Scientist: A histidine at the very tip of the target chain marks this site. The target is a FimD/PapC C-terminal domain-containing protein from Acinetobacter soli, and the binder is a nanobody, numbered sequentially along its chain.

The target sequence is: MKVKFDVRSGQSVLTTLSFNGKTVTTGASVIDIKTQKNVGLVGLNGQAFLSGVSSGQTLLVKWGEDTTEQCQLTLPTLSNRQTGYDEINVSCTAVGAH

The starting nanobody is: QVQLQESGGGLVQAGGSLRLSCAASGNTSSIYLIGWYRQAPGKEREFVAAILWGGTTVYADSVKGRFTISRDNAKNTVYLQMNSLKPEDTAVYYCASNLGDYWGQGTQVTVSS

Predicted starting complex, target first:
Amino acid sequence: MKVKFDVRSGQSVLTTLSFNGKTVTTGASVIDIKTQKNVGLVGLNGQAFLSGVSSGQTLLVKWGEDTTEQCQLTLPTLSNRQTGYDEINVSCTAVGAH
Amino acid sequence: QVQLQESGGGLVQAGGSLRLSCAASGNTSSIYLIGWYRQAPGKEREFVAAILWGGTTVYADSVKGRFTISRDNAKNTVYLQMNSLKPEDTAVYYCASNLGDYWGQGTQVTVSS
Repeated sequence: MKVKFDVRSGQSVLTTLSFNGKTVTTGASVIDIKTQKNVGLVGLNGQAFLSGVSSGQTLLVKWGEDTTEQCQLTLPTLSNRQTGYDEINVSCTAVGAH
Repeated sequence: QVQLQESGGGLVQAGGSLRLSCAASGNTSSIYLIGWYRQAPGKEREFVAAILWGGTTVYADSVKGRFTISRDNAKNTVYLQMNSLKPEDTAVYYCASNLGDYWGQGTQVTVSS
């Protein structure tokens, strides 16, 4: 019996994420707002390898449940490559607070 | 606890317009994102549009240029202005807070040819 698998589409990118002049904390989740799915995790030095993403996409980065423990980013134009991945620095900005 | 209530759905002819409202109550200070989703019979729920607290908006490609999401902070209400409606926009429209933490009950939009 075969189980069907969803094939992830989109590109891969290695990001270095900064927020307020500092790298984003290790363990933060990077989430696609449209699908609500995780597209990567932040490792050391703010680095996150993102999969299934595209140019101009808006993503949410969360490291806690508090509304201040998150930021938003918009990916720049990515190379349209079939192998490898782009490496970019991206500034993450506040989502806004009450 | 957050409660969300949609309103504004109905029957409209193709090419027409509707304005949906999503009113939030309860612990509204916890809301950083309101999104609109829709589900037609026999189809999976799909993303329509979202607005982040700071004003950033995100749209599905299928609605860009036709739908506009906006927020009235004084009323804790998010609006979806739907113009140039098509029969394929027919669905139950839901609003949701944050990343799906709370959902409204839905409002039916039916677009006739």

What does S30A do? In the binder's CDR1, Ser30 only grazes target Thr67.

Colleague: All the structures and binding effects here are predictions, so they may be mistaken. For this mutant, predicted binding is weaker, and the starting design remains our template, the best so far. Alanine still grazes Thr67. Binder Asp61 gains a salt bridge to target Lys34, but binder Ile31 loses its backbone hydrogen bond to target His98, which may matter more.

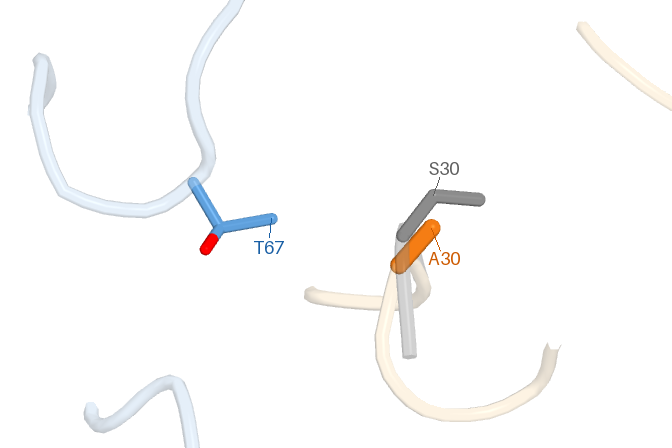
S30A beside target Thr67, with the old side chain gray, the new one orange and target residues blue. Throughout, dashed lines are the polar contacts of just the one model drawn; the text follows the consensus of the predictions, so the two can differ.

Scientist: And L52F? In CDR2, Leu52 rests against target Ile33, Gln72 and Val95.

Colleague: The modelled interface deteriorates. The nanobody docks differently, with the phenylalanine against target Leu41, Val42 and Gly43. The ring is probably too bulky for the original spot.

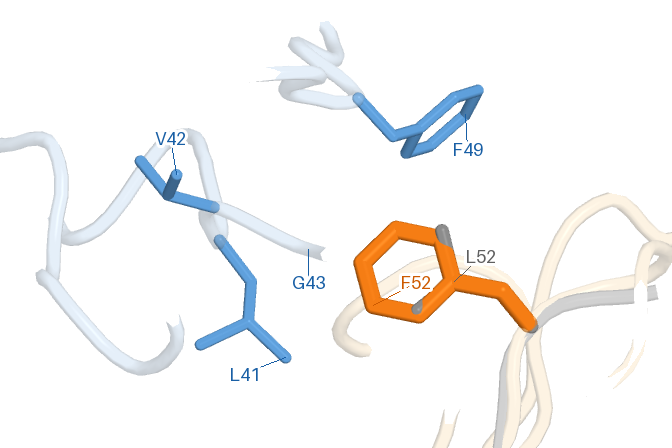
L52F with target Leu41, Val42, Gly43 and Phe49, the old binder laid onto the new pose.

Scientist: Binder Gly54 hydrogen-bonds to target Val95, backbone to backbone. What about G54T?

Colleague: Predicted affinity is much lower, and no reliable pose emerges. Such a close backbone approach may need glycine's flexibility or its lack of a side chain.

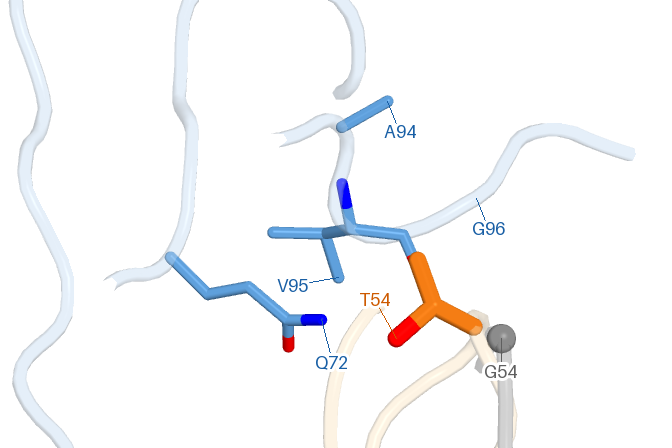
G54T laid onto the earlier pose, near target Gln72, Ala94, Val95 and Gly96.

Scientist: What happens with T28I? In CDR1, Thr28 has a backbone hydrogen bond to target His98.

Colleague: The modelled interface improves, and this mutant becomes the template. Isoleucine lies against His98 in place of that bond, and binder Asp61 forms a salt bridge with target Lys34. That bridge also appears with S30A, so the nonpolar contact with the histidine seems the likelier cause.

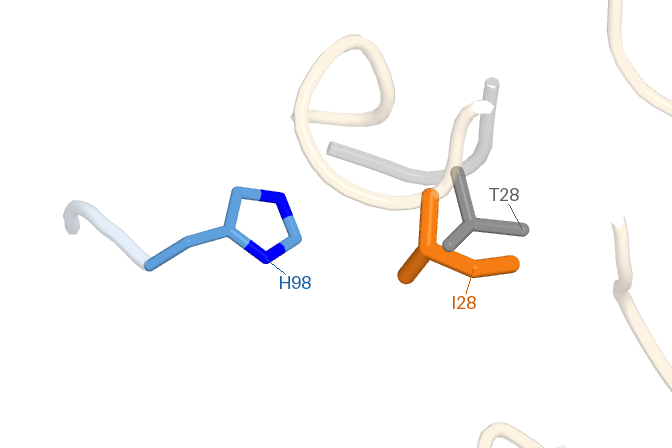
T28I beside target His98.

Scientist: How does W53A fare? Binder Trp53 covers the target's tail, Gly96, Ala97 and His98, and hydrogen-bonds to the Ala97 backbone.

Colleague: It is less likely to bind, by the model. Alanine only skims the tail, presumably because a methyl group cannot replace the broad indole surface or its hydrogen bond.

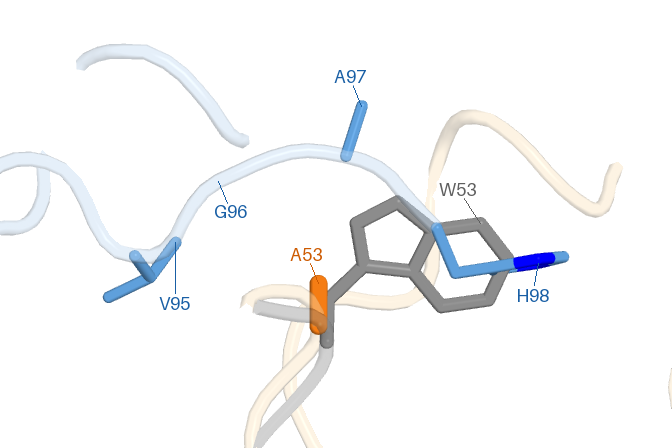
W53A with target Val95 through His98.

Scientist: In CDR2, Ala50 makes slight contact with target Ile33. What does A50R do?

Colleague: Predicted binding is far weaker, with no dependable placement of the nanobody. A long, charged side chain probably fits poorly beside that hydrophobic residue.

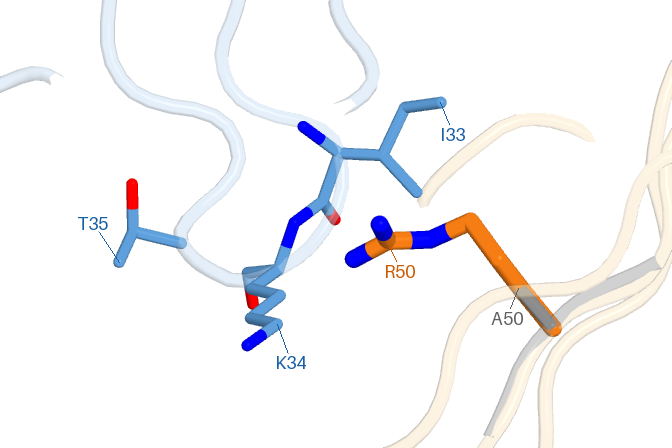
A50R laid onto the earlier pose, near target Ile33, Lys34 and Thr35.

Scientist: And L99Y in CDR3? Leu99 nestles against target Ile31, Gln36 and Leu60.

Colleague: The modelled interface deteriorates sharply, and the pose becomes uncertain. Tyrosine's larger ring and polar tip may not suit this largely aliphatic patch.

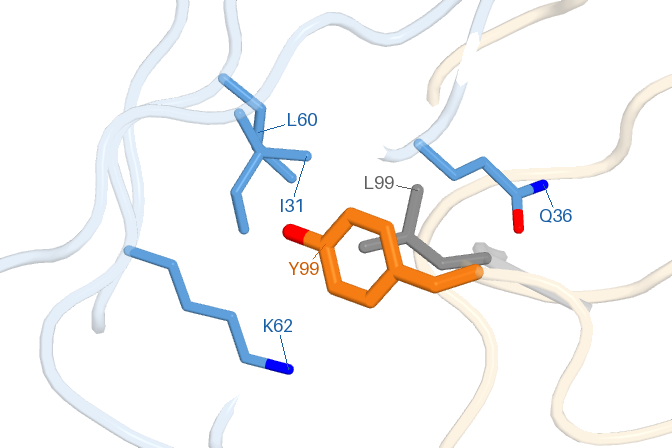
L99Y with target Ile31, Gln36, Leu60 and Lys62.

Scientist: What about L99G, which takes the side chain away from that same patch?

Colleague: Predicted affinity is much lower, and the model finds no convincing arrangement. Glycine likely leaves the patch uncovered and may loosen the loop.

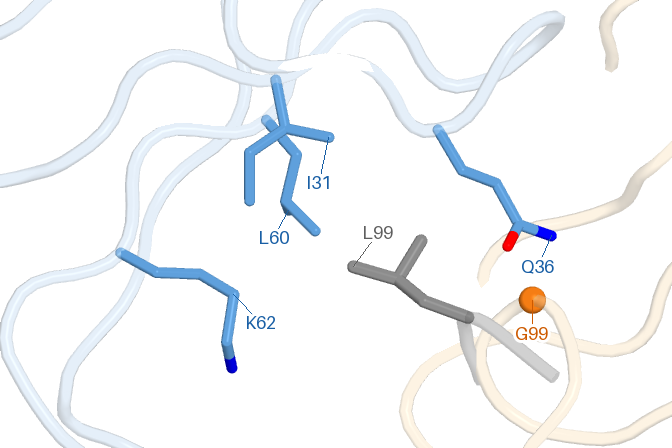
L99G laid onto the earlier pose, near target Ile31, Gln36, Leu60 and Lys62.

Scientist: Binder Leu33 leans on target Ile33. What follows from L33V?

Colleague: By the model, this mutant is far less likely to bind. There is no trustworthy pose to inspect, but valine is shorter and may fail to reach the isoleucine.

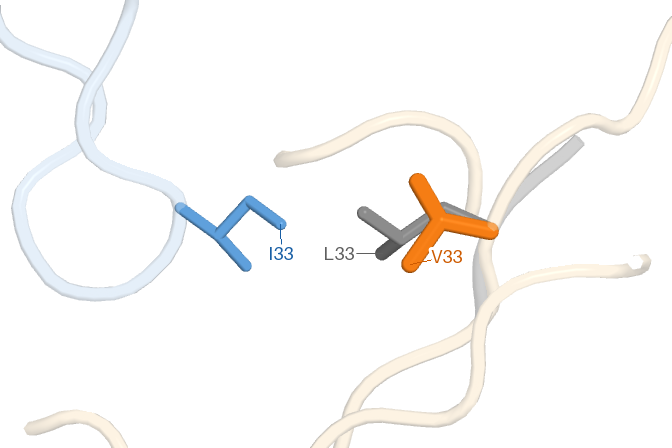
L33V laid onto the earlier pose, beside target Ile33.

Scientist: What about Y32W? In the template, Tyr32 of CDR1 contacts target Leu60, Gln70 and Val95.

Colleague: Predicted binding is about the same, so tyrosine stays. Tryptophan keeps those partners and adds target Thr67. However, binder Leu52 loses touch with target Val95, and binder Tyr59 loses its backbone hydrogen bond to target Lys34. The gain and losses may cancel.

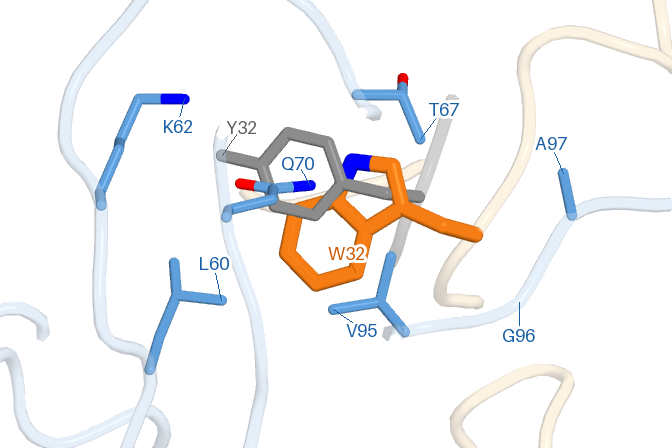
Y32W among target residues including Leu60, Thr67, Gln70 and Val95.

Scientist: Binder Leu52 now sits against target Ile33 and Val95. How does L52M do?

Colleague: The modelled interface deteriorates greatly, leaving no settled pose. Methionine is also hydrophobic, which suggests that leucine's compact, branched shape matters.

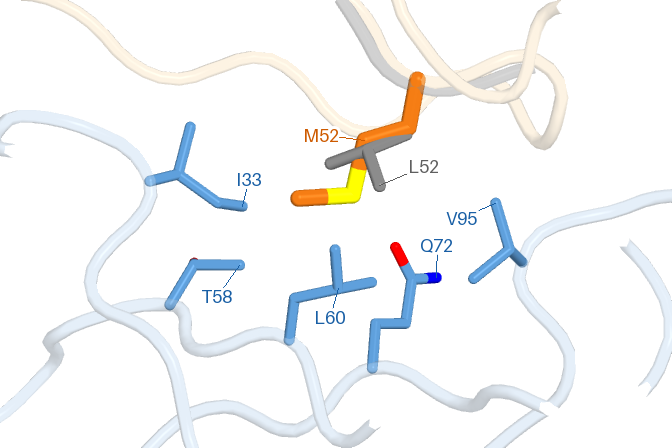
L52M laid onto the earlier pose, near target Ile33, Gln72 and Val95.

Scientist: And I28F, where the binder's isoleucine lies against target His98?

Colleague: Predicted affinity is lower. A backbone hydrogen bond to His98 replaces the packing, recalling the original threonine. The ring may not fit against the histidine as isoleucine does.

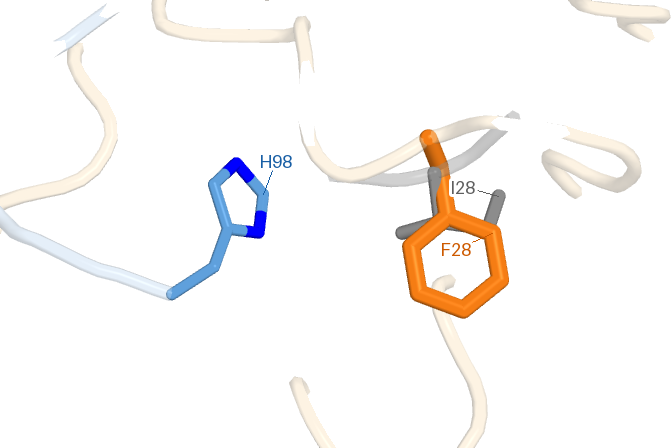
I28F beside target His98.

Scientist: What does L52D do to the leucine's contact with target Ile33 and Val95?

Colleague: It makes predicted binding much weaker, and the nanobody has no reliable position. Burying a carboxylate between nonpolar side chains would probably strip away its water with little in return.

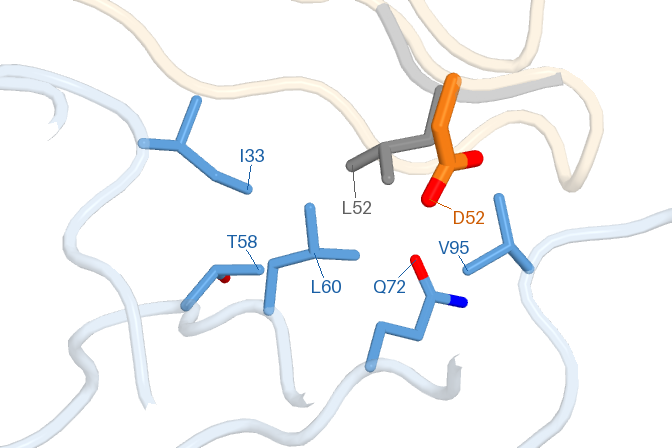
L52D laid onto the earlier pose, near target Ile33, Gln72 and Val95.

Scientist: In CDR3, Gly100 just brushes target Gln36. What about G100S?

Colleague: Predicted binding is stronger, so the template now carries G100S along with T28I. Serine hydrogen-bonds to Gln36. A small polar side chain seems well suited to that amide, and it may also steady the loop.

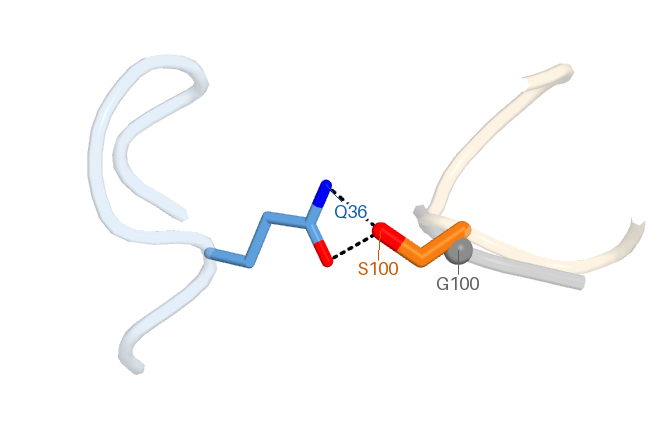
G100S beside target Gln36.

Scientist: How about W53F, at the tryptophan spanning target Gly96, Ala97 and His98?

Colleague: This mutant is less likely to bind, by the model. Phenylalanine meets the same residues, so the list of partners doesn't explain it. Its smaller ring may cover them less fully, which would fit the alanine result.

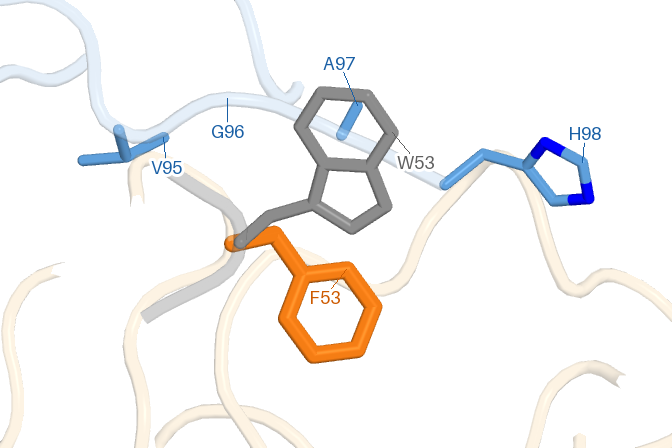
W53F with target Val95 through His98.

Scientist: And I28M, again at the isoleucine against target His98?

Colleague: The modelled interface deteriorates. Methionine still touches His98, binder Tyr32 gains contact with target Thr67 and a hydrogen bond to target Gln70, and binder Val58 reaches target Ile33. These gains don't account for the outcome; perhaps the stiffer isoleucine holds the histidine better.

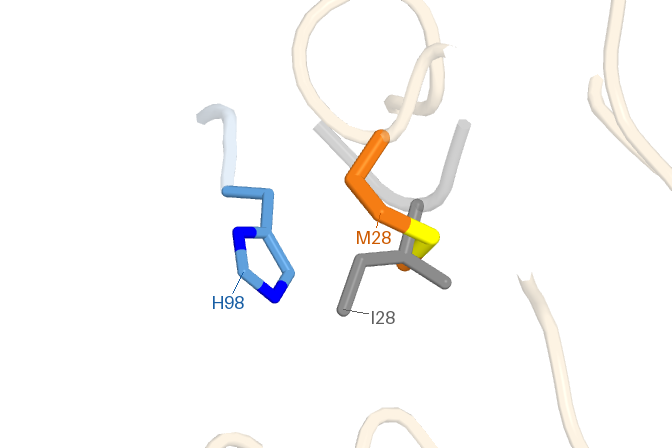
I28M beside target His98.

Scientist: Binder Tyr59 makes a backbone hydrogen bond to target Lys34. What does Y59W do?

Colleague: Predicted affinity is essentially unchanged, and the template keeps tyrosine. The bond persists with tryptophan, plausibly because it doesn't depend on the binder's side chain.

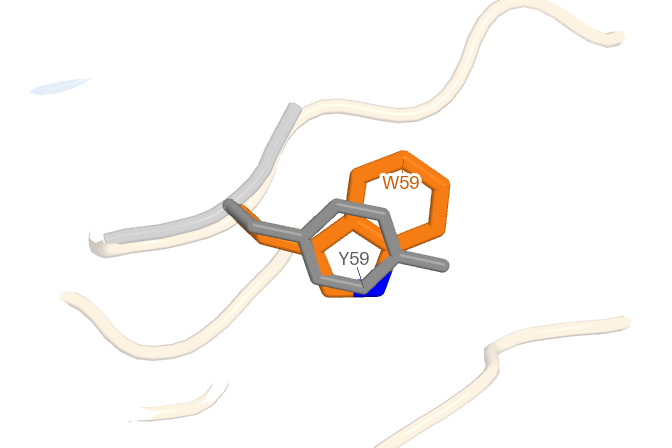
Y59W, with no target residue close enough to be drawn.

Scientist: What about L99V? Binder Leu99 now contacts target Gln36, Leu60 and Lys62.

Colleague: Predicted binding is far weaker, with no credible docking. Valine may be too short. Taken with tyrosine and glycine, it suggests that this spot needs leucine's size and shape.

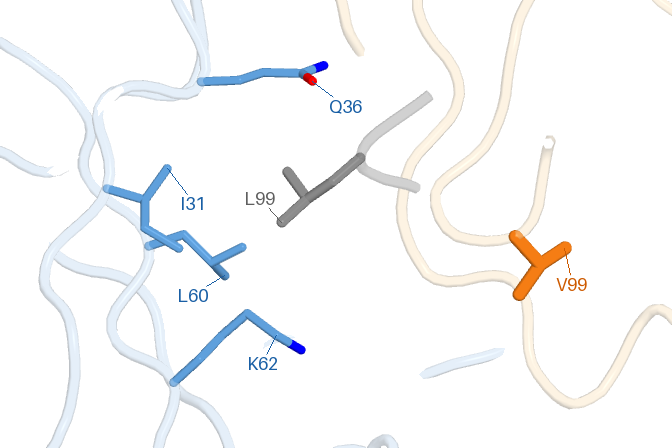
L99V laid onto the earlier pose, near target Ile31, Gln36, Leu60 and Lys62.

Scientist: Binder Ile31 and target His98 are hydrogen-bonded through their backbones. How does I31A fare?

Colleague: It is much less likely to bind, by the model, and its pose is unresolved. Alanine could make the same backbone bond, so that contact alone is no explanation. The isoleucine side chain may hold CDR1 in shape.

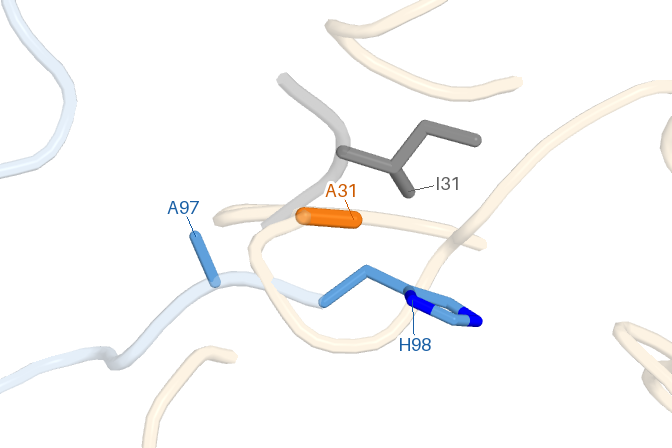
I31A laid onto the earlier pose, near target Ala97 and His98.

Scientist: Which design comes out best overall?

Colleague: The one carrying T28I and G100S. Its predicted binding is much stronger than the starting design's, and its interface is modelled with confidence.

Its sequence is: QVQLQESGGGLVQAGGSLRLSCAASGNISSIYLIGWYRQAPGKEREFVAAILWGGTTVYADSVKGRFTISRDNAKNTVYLQMNSLKPEDTAVYYCASNLSDYWGQGTQVTVSS

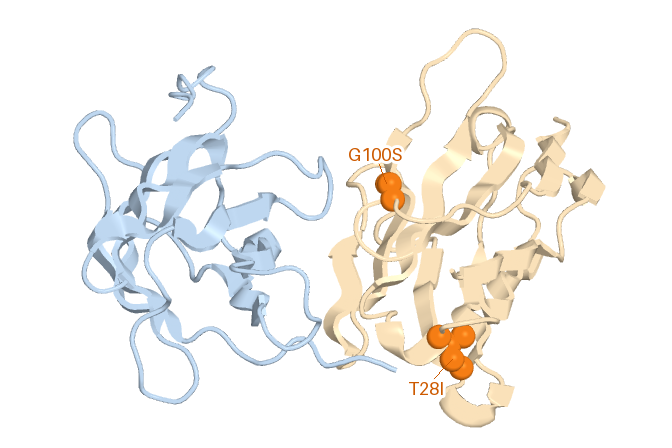
The whole final complex, with the target pale blue, the binder pale orange and the side chains that differ from the start as orange spheres.

Scientist: So what does this target want from a binder?

Colleague: The predictions favor a closely fitted hydrophobic center, with binder Leu33 and Leu52 against target Ile33, and binder Leu99 against target Leu60. Along the target's tail, they favor a branched aliphatic Ile28 and a broad aromatic Trp53 on the binder, whose Ile31 and Gly54 supply backbone hydrogen bonds.

Polar contacts complete the modelled interface. The binder's small Ser100 hydrogen-bonds to target Gln36. Binder Tyr37, Thr56 and Asp61 pair with target Gln36, Gln72 and Lys34 respectively, though no mutant tests them. Binder positions 32 and 59 accept tryptophan without a clear gain.

On the binder, the predictions argue against reshaping the three leucines, putting charge or bulk at 50 or 52, replacing Gly54 with threonine, trimming Ser30, Ile31 or Trp53, and swapping Ile28 for phenylalanine or methionine. At the center of this site, shape appears to matter as much as hydrophobicity.